# Mutations in a minibinder against a Saccharibacter PemK/MazF family toxin

The binder covered a surface of a type II toxin-antitoxin system PemK/MazF family toxin from Saccharibacter, where short strands and their connecting loops lie beside a helix bearing charged side chains. All structures and binding effects described here were computed, and experiments would be needed to confirm them.

Target sequence: MMSRSIPTPQAGRVVFFKGHRFIMLARTQTHAALCPIVTAPSVRHRADYALSWWDCFTLGAHDGDVVRCRPIMAPLHLLKAQNLSLSETLLHRLTQRARHEITRQDEETRYRGYQSSSLYG

Starting binder, a 77-residue minibinder: SEELREFREFLRRARRGLEEARRRGDAERFRRVFREYIRRALLALLEFPTSLVSRAIDSFFRSVGEEAFEDYERRVG

Predicted starting complex, target first:
Amino acid sequence: MMSRSIPTPQAGRVVFFKGHRFIMLARTQTHAALCPIVTAPSVRHRADYALSWWDCFTLGAHDGDVVRCRPIMAPLHLLKAQNLSLSETLLHRLTQRARHEITRQDEETRYRGYQSSSLYG
Amino acid sequence: SEELREFREFLRRARRGLEEARRRGDAERFRRVFREYIRRALLALLEFPTSLVSRAIDSFFRSVGEEAFEDYERRVG
Repeated sequence: MMSRSIPTPQAGRVVFFKGHRFIMLARTQTHAALCPIVTAPSVRHRADYALSWWDCFTLGAHDGDVVRCRPIMAPLHLLKAQNLSLSETLLHRLTQRARHEITRQDEETRYRGYQSSSLYG
Repeated sequence: SEELREFREFLRRARRGLEEARRRGDAERFRRVFREYIRRALLALLEFPTSLVSRAIDSFFRSVGEEAFEDYERRVG
């Protein structure tokens, strides 16, 4: 029996999570790495990726929207996949920016953690 | 690979750290270690989207329980 296909949560797809739109960069069987699509933010983030006009059109986003490449982990069962997808090229760029941001945050957290520990020694 | 072995060793250390924090009732340390785990899991998944990395991440979430992840969700949402 063939059923009507519903968009599935997969890498490169727009998903809804907690009332907001995200780009899924990758997934496991139960969880996903998500970056938010931020509507015309007044406060910028160093990991923001400015969407071109064509990207906005393709993703159903508006001029001034960005992808904040600061990923979160979210359970798949809370996601609603949309029928909107990124090109492989854009997905790759977002993934590289996200990896860079995570690495930077990891370094920043280690420095803070180290300083806290040394105060007690 | 060497990266996968290092990730698995990190997961073992993180599990031990979480168990110790839970045993001591140290909620702040538990959350700190869990956030560090989440960052490293995200990095591993983005760098090596293989079934081995995927299963290791899912296994870790099963072992620490949904309560820990629900607390994380509240803080990221």

Binder helix 2 lay across the target's strands and helix, helix 3 met the target loop at T28–T30, and helix 4 lay near target P71–P75. Each mutant was built on the running best, initially the starting binder, and compared with it. Mutations always refer to the binder.

## E47Q+Y72M+G77W

Binder E47 formed a salt bridge with target R99, Y72 hydrogen-bonded to the backbone of target M73, and G77 grazed target K18. Introducing E47Q+Y72M+G77W was predicted to weaken binding greatly. The pose shifted, Q47 met target R99 without the salt bridge, and neither M72 nor W77 held a contact. Methionine lacks tyrosine's hydroxyl, so the lost backbone bond may have contributed.

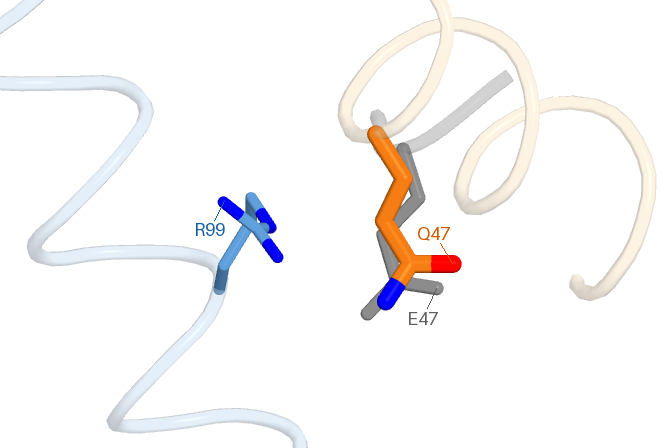
E47Q beside target R99, with the old side chain gray, the new one orange and target residues blue. In every panel, a dashed line is a polar contact in that particular model; the text goes by what most predictions agree on, which may be fewer bonds.

## L43E+L45D

Binder L43 rested against target R99, and L45 against target A26, R27 and T28. The L43E+L45D mutant was computed to be strongly affinity-lowering. It could not be placed reliably on the target, leaving its contacts unknown. Burying carboxylates in place of leucines is probably costly, because they must shed their water.

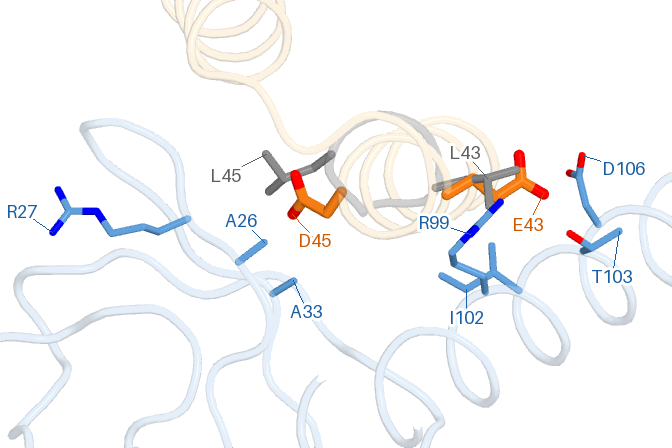
L43E+L45D laid onto the earlier design's pose, near target A26, R27, A33 and R99.

## R55A+F69M

Binder R55 had no lasting contact, while F69 lay against target H31, M73, A74 and P75. The predicted verdict on R55A+F69M was beneficial, and it became the running best. A55 stayed off the target, M69 kept the ring's partners except target A74, and binder L43 gained target I102. Flexible methionine may fit this patch better, or alanine may stabilize helix 3; the two effects were not separated.

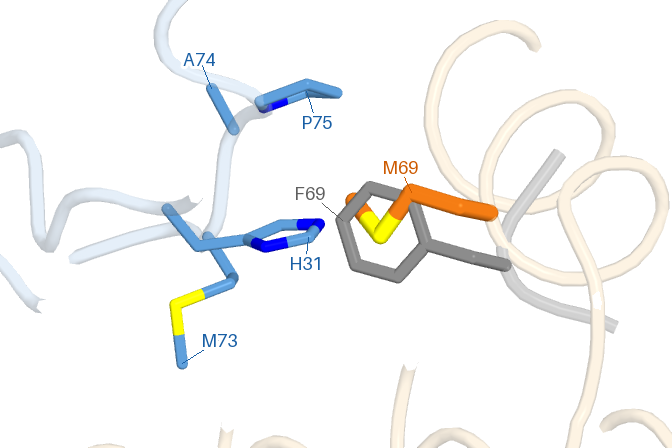
F69M with target H31, M73, A74 and P75.

## L42I+D58N+E73R

Binder L42 sat among target A33, P71, I72 and M73. D58 hydrogen-bonded to target T28, T30 and the Q29 backbone, and E73 had a backbone-mediated bond with target K18. Modelling suggested that L42I+D58N+E73R severely hindered recognition. In a different pose, I42 left target P71 and I72 for A26–T28, N58 bonded only to target Q29, and R73 lost contact. Even the similarly sized asparagine apparently could not maintain the aspartate's network, although the changed pose obscured the cause.

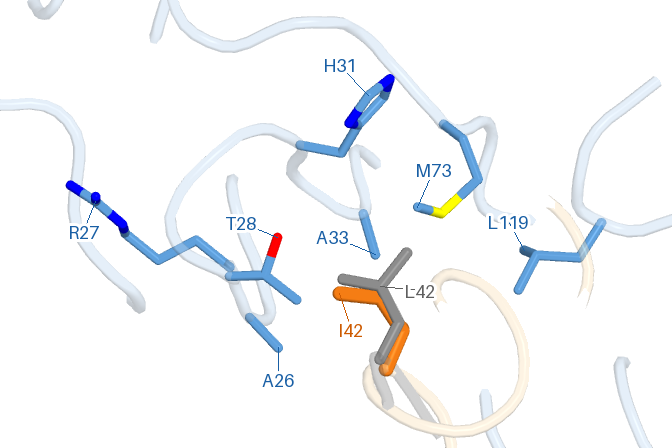
L42I with the old binder laid onto the new pose, near target A26–T28, H31, A33 and M73.

## L42M+S54A

Binder L42 occupied the nonpolar patch around target A33 and P71–M73, and S54 touched target T28. L42M+S54A had little effect on predicted binding and was not retained. Both new residues kept the same partners, although binder R39 lost target I102. Methionine thus seemed an adequate substitute for leucine, and the serine hydroxyl dispensable.

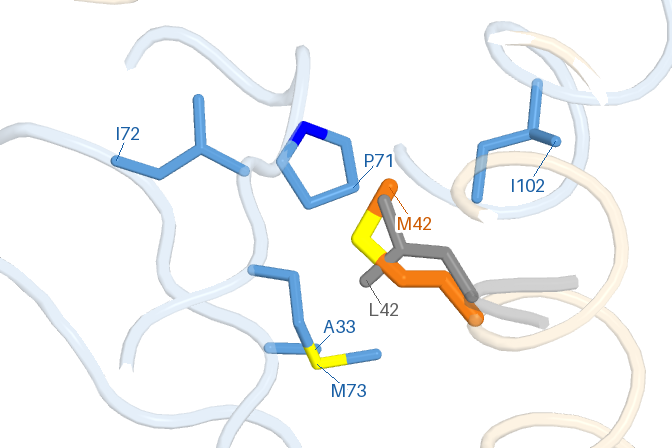
L42M with target A33, P71, I72, M73 and I102.

## R39Y+D58V

Binder R39 touched target I102 and formed a salt bridge with target D106, while D58 bonded to the target's T28–T30 loop. R39Y+D58V was a large loss for predicted binding. Y39 lay along target I102, Q105 and D106 and hydrogen-bonded to Q105, but V58 merely touched target T30. The new bond probably could not offset the polar interactions surrendered.

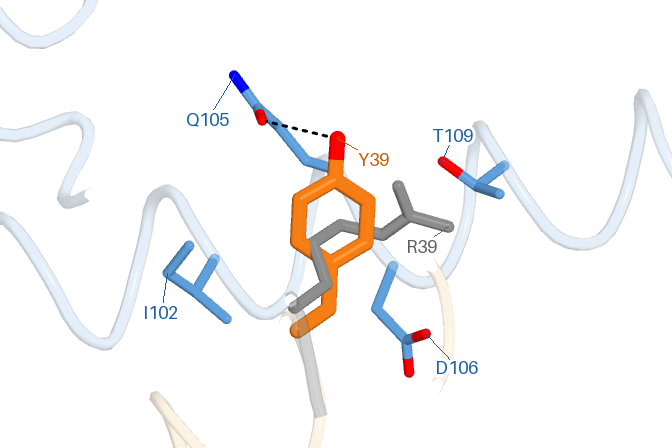
R39Y with target I102, Q105, D106 and T109.

## L45F+M69E+V76L

Binder L45 covered target A26–T28, M69 met target H31, M73 and P75, and V76 touched target I72. With L45F+M69E+V76L, binding was expected to weaken sharply. F45 additionally reached target A32, A33 and M73, and L76 kept target I72. E69 hydrogen-bonded to target H31 but left M73 and P75. A charge on this largely nonpolar patch, or crowding by the rigid ring, may have outweighed the added contacts.

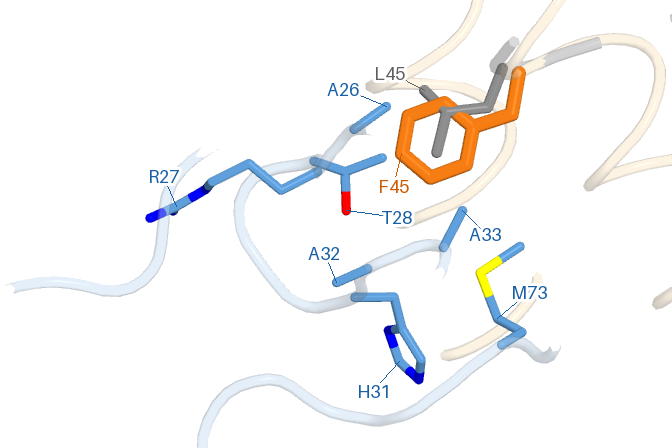
L45F with target A26–T28, H31–A33 and M73.

## L45A+E47I

Binder L45 lay over target A26–T28, and E47 paired with target R99. The L45A+E47I mutant was classed as markedly affinity-lowering in the prediction. A45 only brushed target A26, and I47 touched target R99 without charge pairing. Alanine was probably too short to fill the space against the strand.

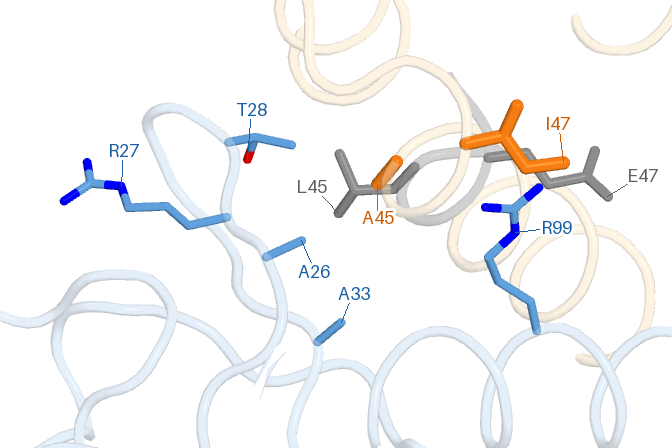
L45A+E47I with target A26–T28, A33 and R99.

## R40K+L43A+D58F

Binder R40 skimmed target D106, L43 contacted target R99 and I102, and D58 bonded to target T28–T30. The computed verdict on R40K+L43A+D58F was highly detrimental. K40 gained a salt bridge with target D106 but lay near the like-charged target R110. A43 scarcely reached target I102, and F58 touched only target T30. Lost nonpolar packing and loop hydrogen bonds were both plausible causes.

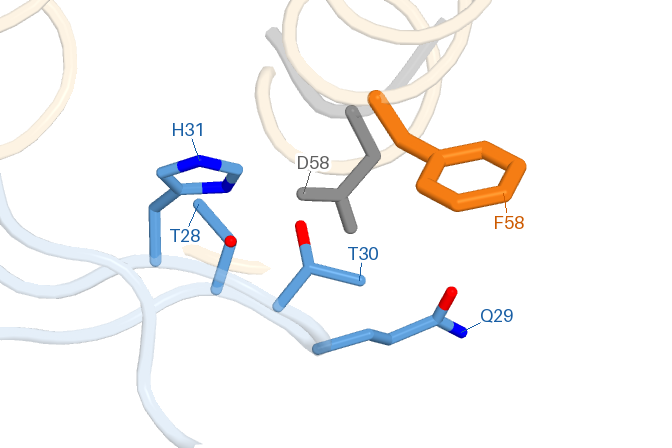
D58F with target T28, Q29, T30 and H31.

## R39K+Y72M

Binder R39 paired with target D106, and Y72 bonded to the target M73 backbone. The model suggested that R39K+Y72M hindered recognition. K39 hydrogen-bonded to target T109 instead, M72 made no lasting contact, and binder M69 lost target H31, M73 and P75. The tyrosine may therefore help hold helix 4 against the target.

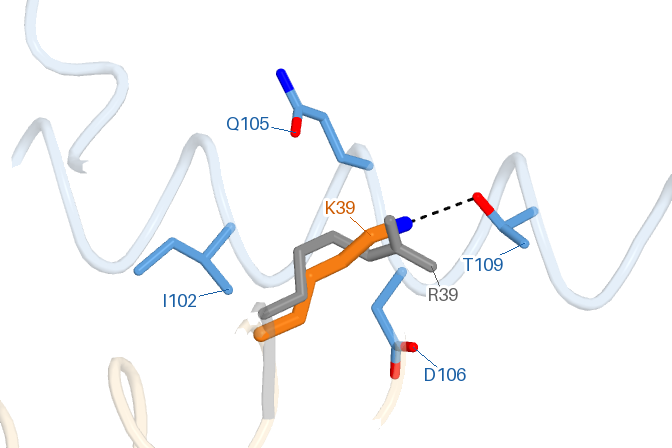
R39K with target I102, Q105, D106 and T109.

## L42Y+E47M

Binder L42 contacted target A33 and P71–M73, and E47 formed its salt bridge with target R99. L42Y+E47M greatly impaired predicted binding. Y42 gained target I102 but lost A33 and I72, while M47 touched target R99 without the bridge. Binder R39 also lost its pairing with target D106. The bulky ring may have disturbed the seating of helix 2.

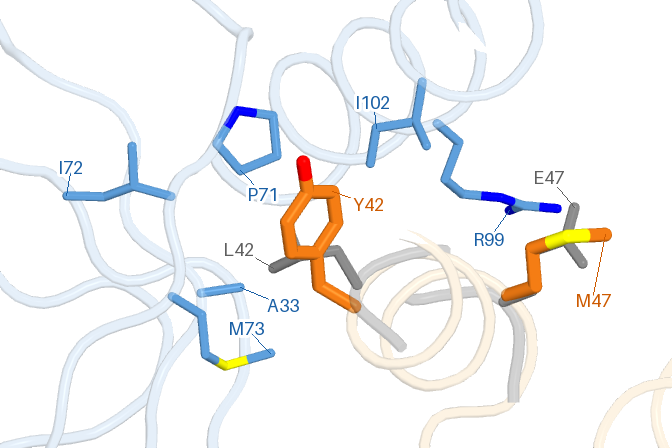
L42Y+E47M with target A33, P71–M73, R99 and I102.

## L46I+D58L

Binder L46 nestled against target L25, T95 and R99, and D58 bonded to target T28–T30. L46I+D58L was predicted to be a heavy loss for binding. I46 kept the same partners, whereas L58 only touched target T30 and binder I57 lost target T28. The missing hydrogen bonds were the more visible explanation, though isoleucine's branching could also have mattered.

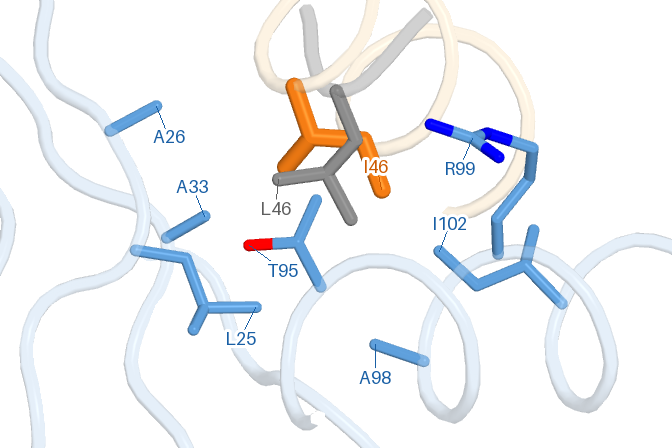
L46I with target L25, A26, A33, T95, A98, R99 and I102.

## R39Y+L46Y+G77A

Binder R39 paired with target D106, L46 met target L25, T95 and R99, and G77 had no stable contact. Introducing R39Y+L46Y+G77A was predicted to weaken binding substantially. Y39 again traded the salt bridge for a hydrogen bond to target Q105, Y46 lost target L25, and A77 remained free. Tyrosine may be too large to settle into the leucine's place.

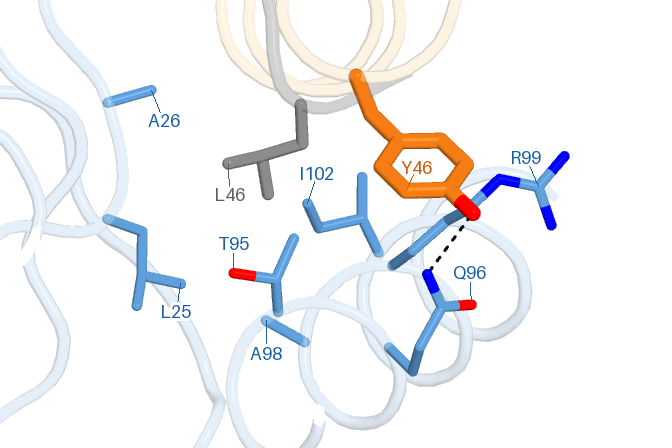
L46Y with target L25, A26, T95, Q96, A98, R99 and I102.

## I38K+Y72W+E73R

Binder I38 and Y72 both contacted target M73, and E73 met target K18 and P75. The I38K+Y72W+E73R mutant was computed to be affinity-lowering. K38 only grazed target M73, W72 and R73 held no contacts, and binder M69 lost its partners. Helix 4 appeared to loosen, suggesting that an aromatic ring alone could not replace the tyrosine.

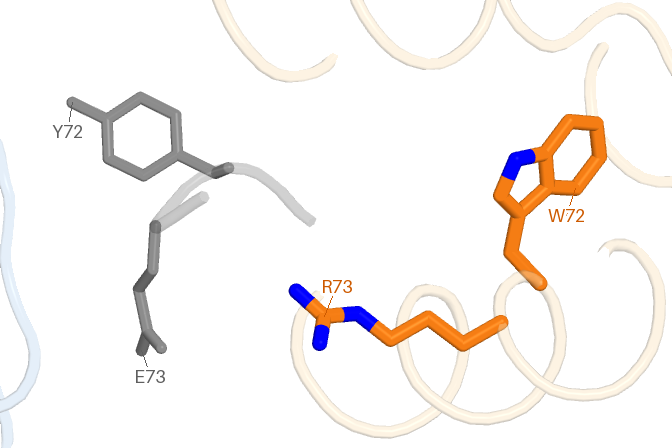
Y72W+E73R with the old binder laid onto the new pose and no target residue near enough to draw.

## L43M+R74H

Binder L43 touched target R99 and I102, and R74 brushed target K18. The predicted verdict on L43M+R74H was essentially inconsequential, and the running best stood. M43 added target T103, H74 remained peripheral, and binder M69 lost target H31. Methionine presumably preserved the nonpolar bulk that alanine and glutamate had lacked.

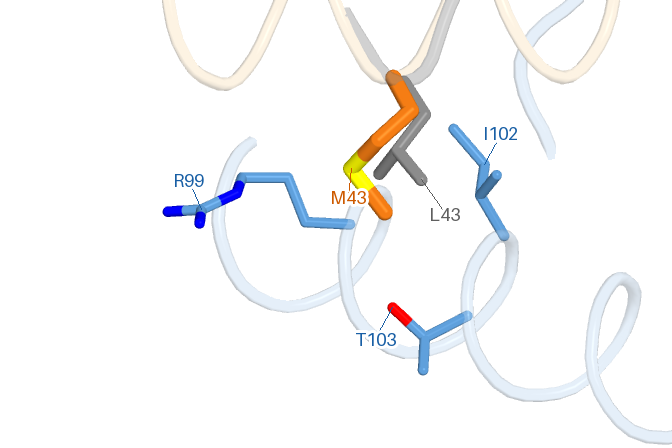
L43M with target R99, I102 and T103.

## L42V+F61Y+V76M

Binder L42 met target A33 and P71–M73, F61 met target H31 and M73, and V76 met target I72. Modelling suggested that L42V+F61Y+V76M hindered recognition. V42 exchanged target I72 for I102, Y61 and M76 kept their partners, and binder E73 lost its bond with target K18. Like isoleucine, valine branches close to the backbone, which may fit poorly here.

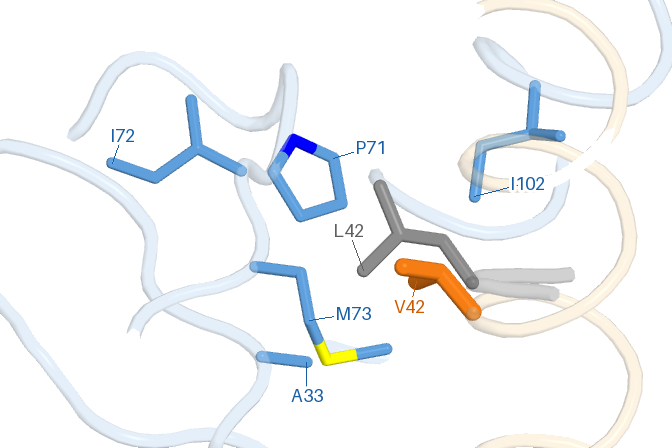
L42V with target A33, P71, I72, M73 and I102.

## R39K+L45I+E47K

Binder R39 and E47 formed salt bridges with target D106 and R99, respectively, and L45 covered target A26–T28. R39K+L45I+E47K left predicted binding about the same and was not carried forward. K39 made only glancing contacts, I45 kept target A26 and T28, and K47 lay against the like-charged target R99. Binder R40 gained a salt bridge with target D106, perhaps compensating. Neither original bridge seemed indispensable, so the earlier losses involving position 47 may have come from accompanying mutations.

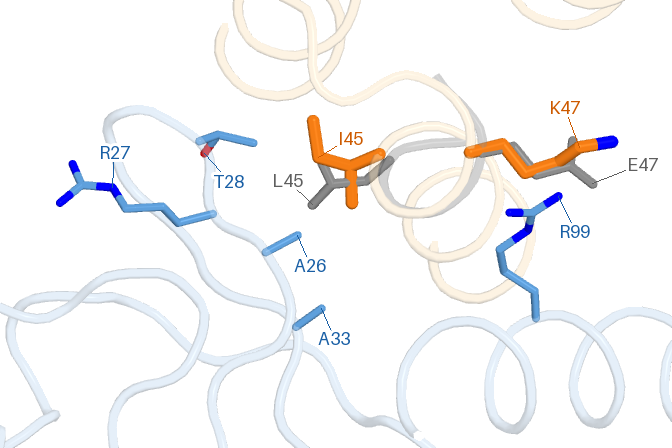
L45I+E47K with target A26–T28, A33 and R99.

## L42M+L45M+V76L

Binder L42 contacted target A33 and P71–M73, L45 contacted target A26–T28, and V76 contacted target I72. L42M+L45M+V76L was a gain for predicted binding and became the running best. M42 and L76 kept their partners, while M45 extended to target A32 and M73. Methionine may reach these residues without the strain of a rigid ring. L42M had appeared in a neutral mutant, pointing toward L45M or V76L, but neither was tested alone.

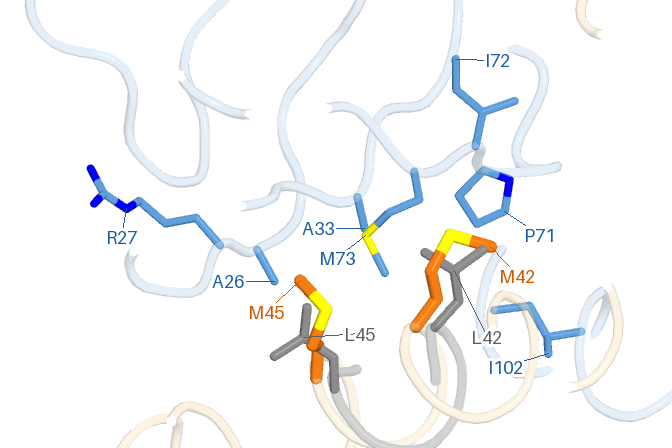
L42M+L45M with target A26, R27, A33, P71–M73 and I102.

## The best design and what the target favors

The best design carried L42M+L45M+R55A+F69M+V76L. It was predicted to bind far better than the starting binder, with a confidently modelled interface.

Final sequence: SEELREFREFLRRARRGLEEARRRGDAERFRRVFREYIRRAMLAMLEFPTSLVSAAIDSFFRSVGEEAMEDYERRLG

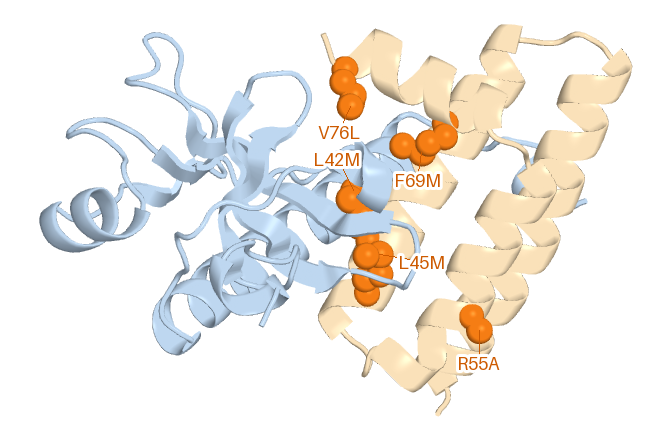
The final complex, with the target pale blue, the binder pale orange and side chains that differ from the start as orange spheres.

The predictions favored a nonpolar core around target M73 and the L25–A33 segment, although every preference was inferred from combined mutations. Methionine suited binder positions 42, 45 and 69, with leucine at 46 and 76 and leucine or methionine at 43. Binder I38 and F61 completed the cover over target M73.

At the edges, the predictions favored aspartate at binder position 58 for the target's T28–T30 loop and tyrosine at 72 for the target M73 backbone; every mutant replacing either fared worse. A positive residue at binder position 39 or 40 appeared useful opposite target D106, whereas the charge at 47 seemed less critical.

The predictions argued against aromatic rings at binder positions 39, 42, 45 and 46, valine or isoleucine at 42, alanine at 43 or 45, and acidic residues at 43, 45 or 69. They favored flexible nonpolar side chains that filled the core while leaving the backbone and loop hydrogen bonds intact.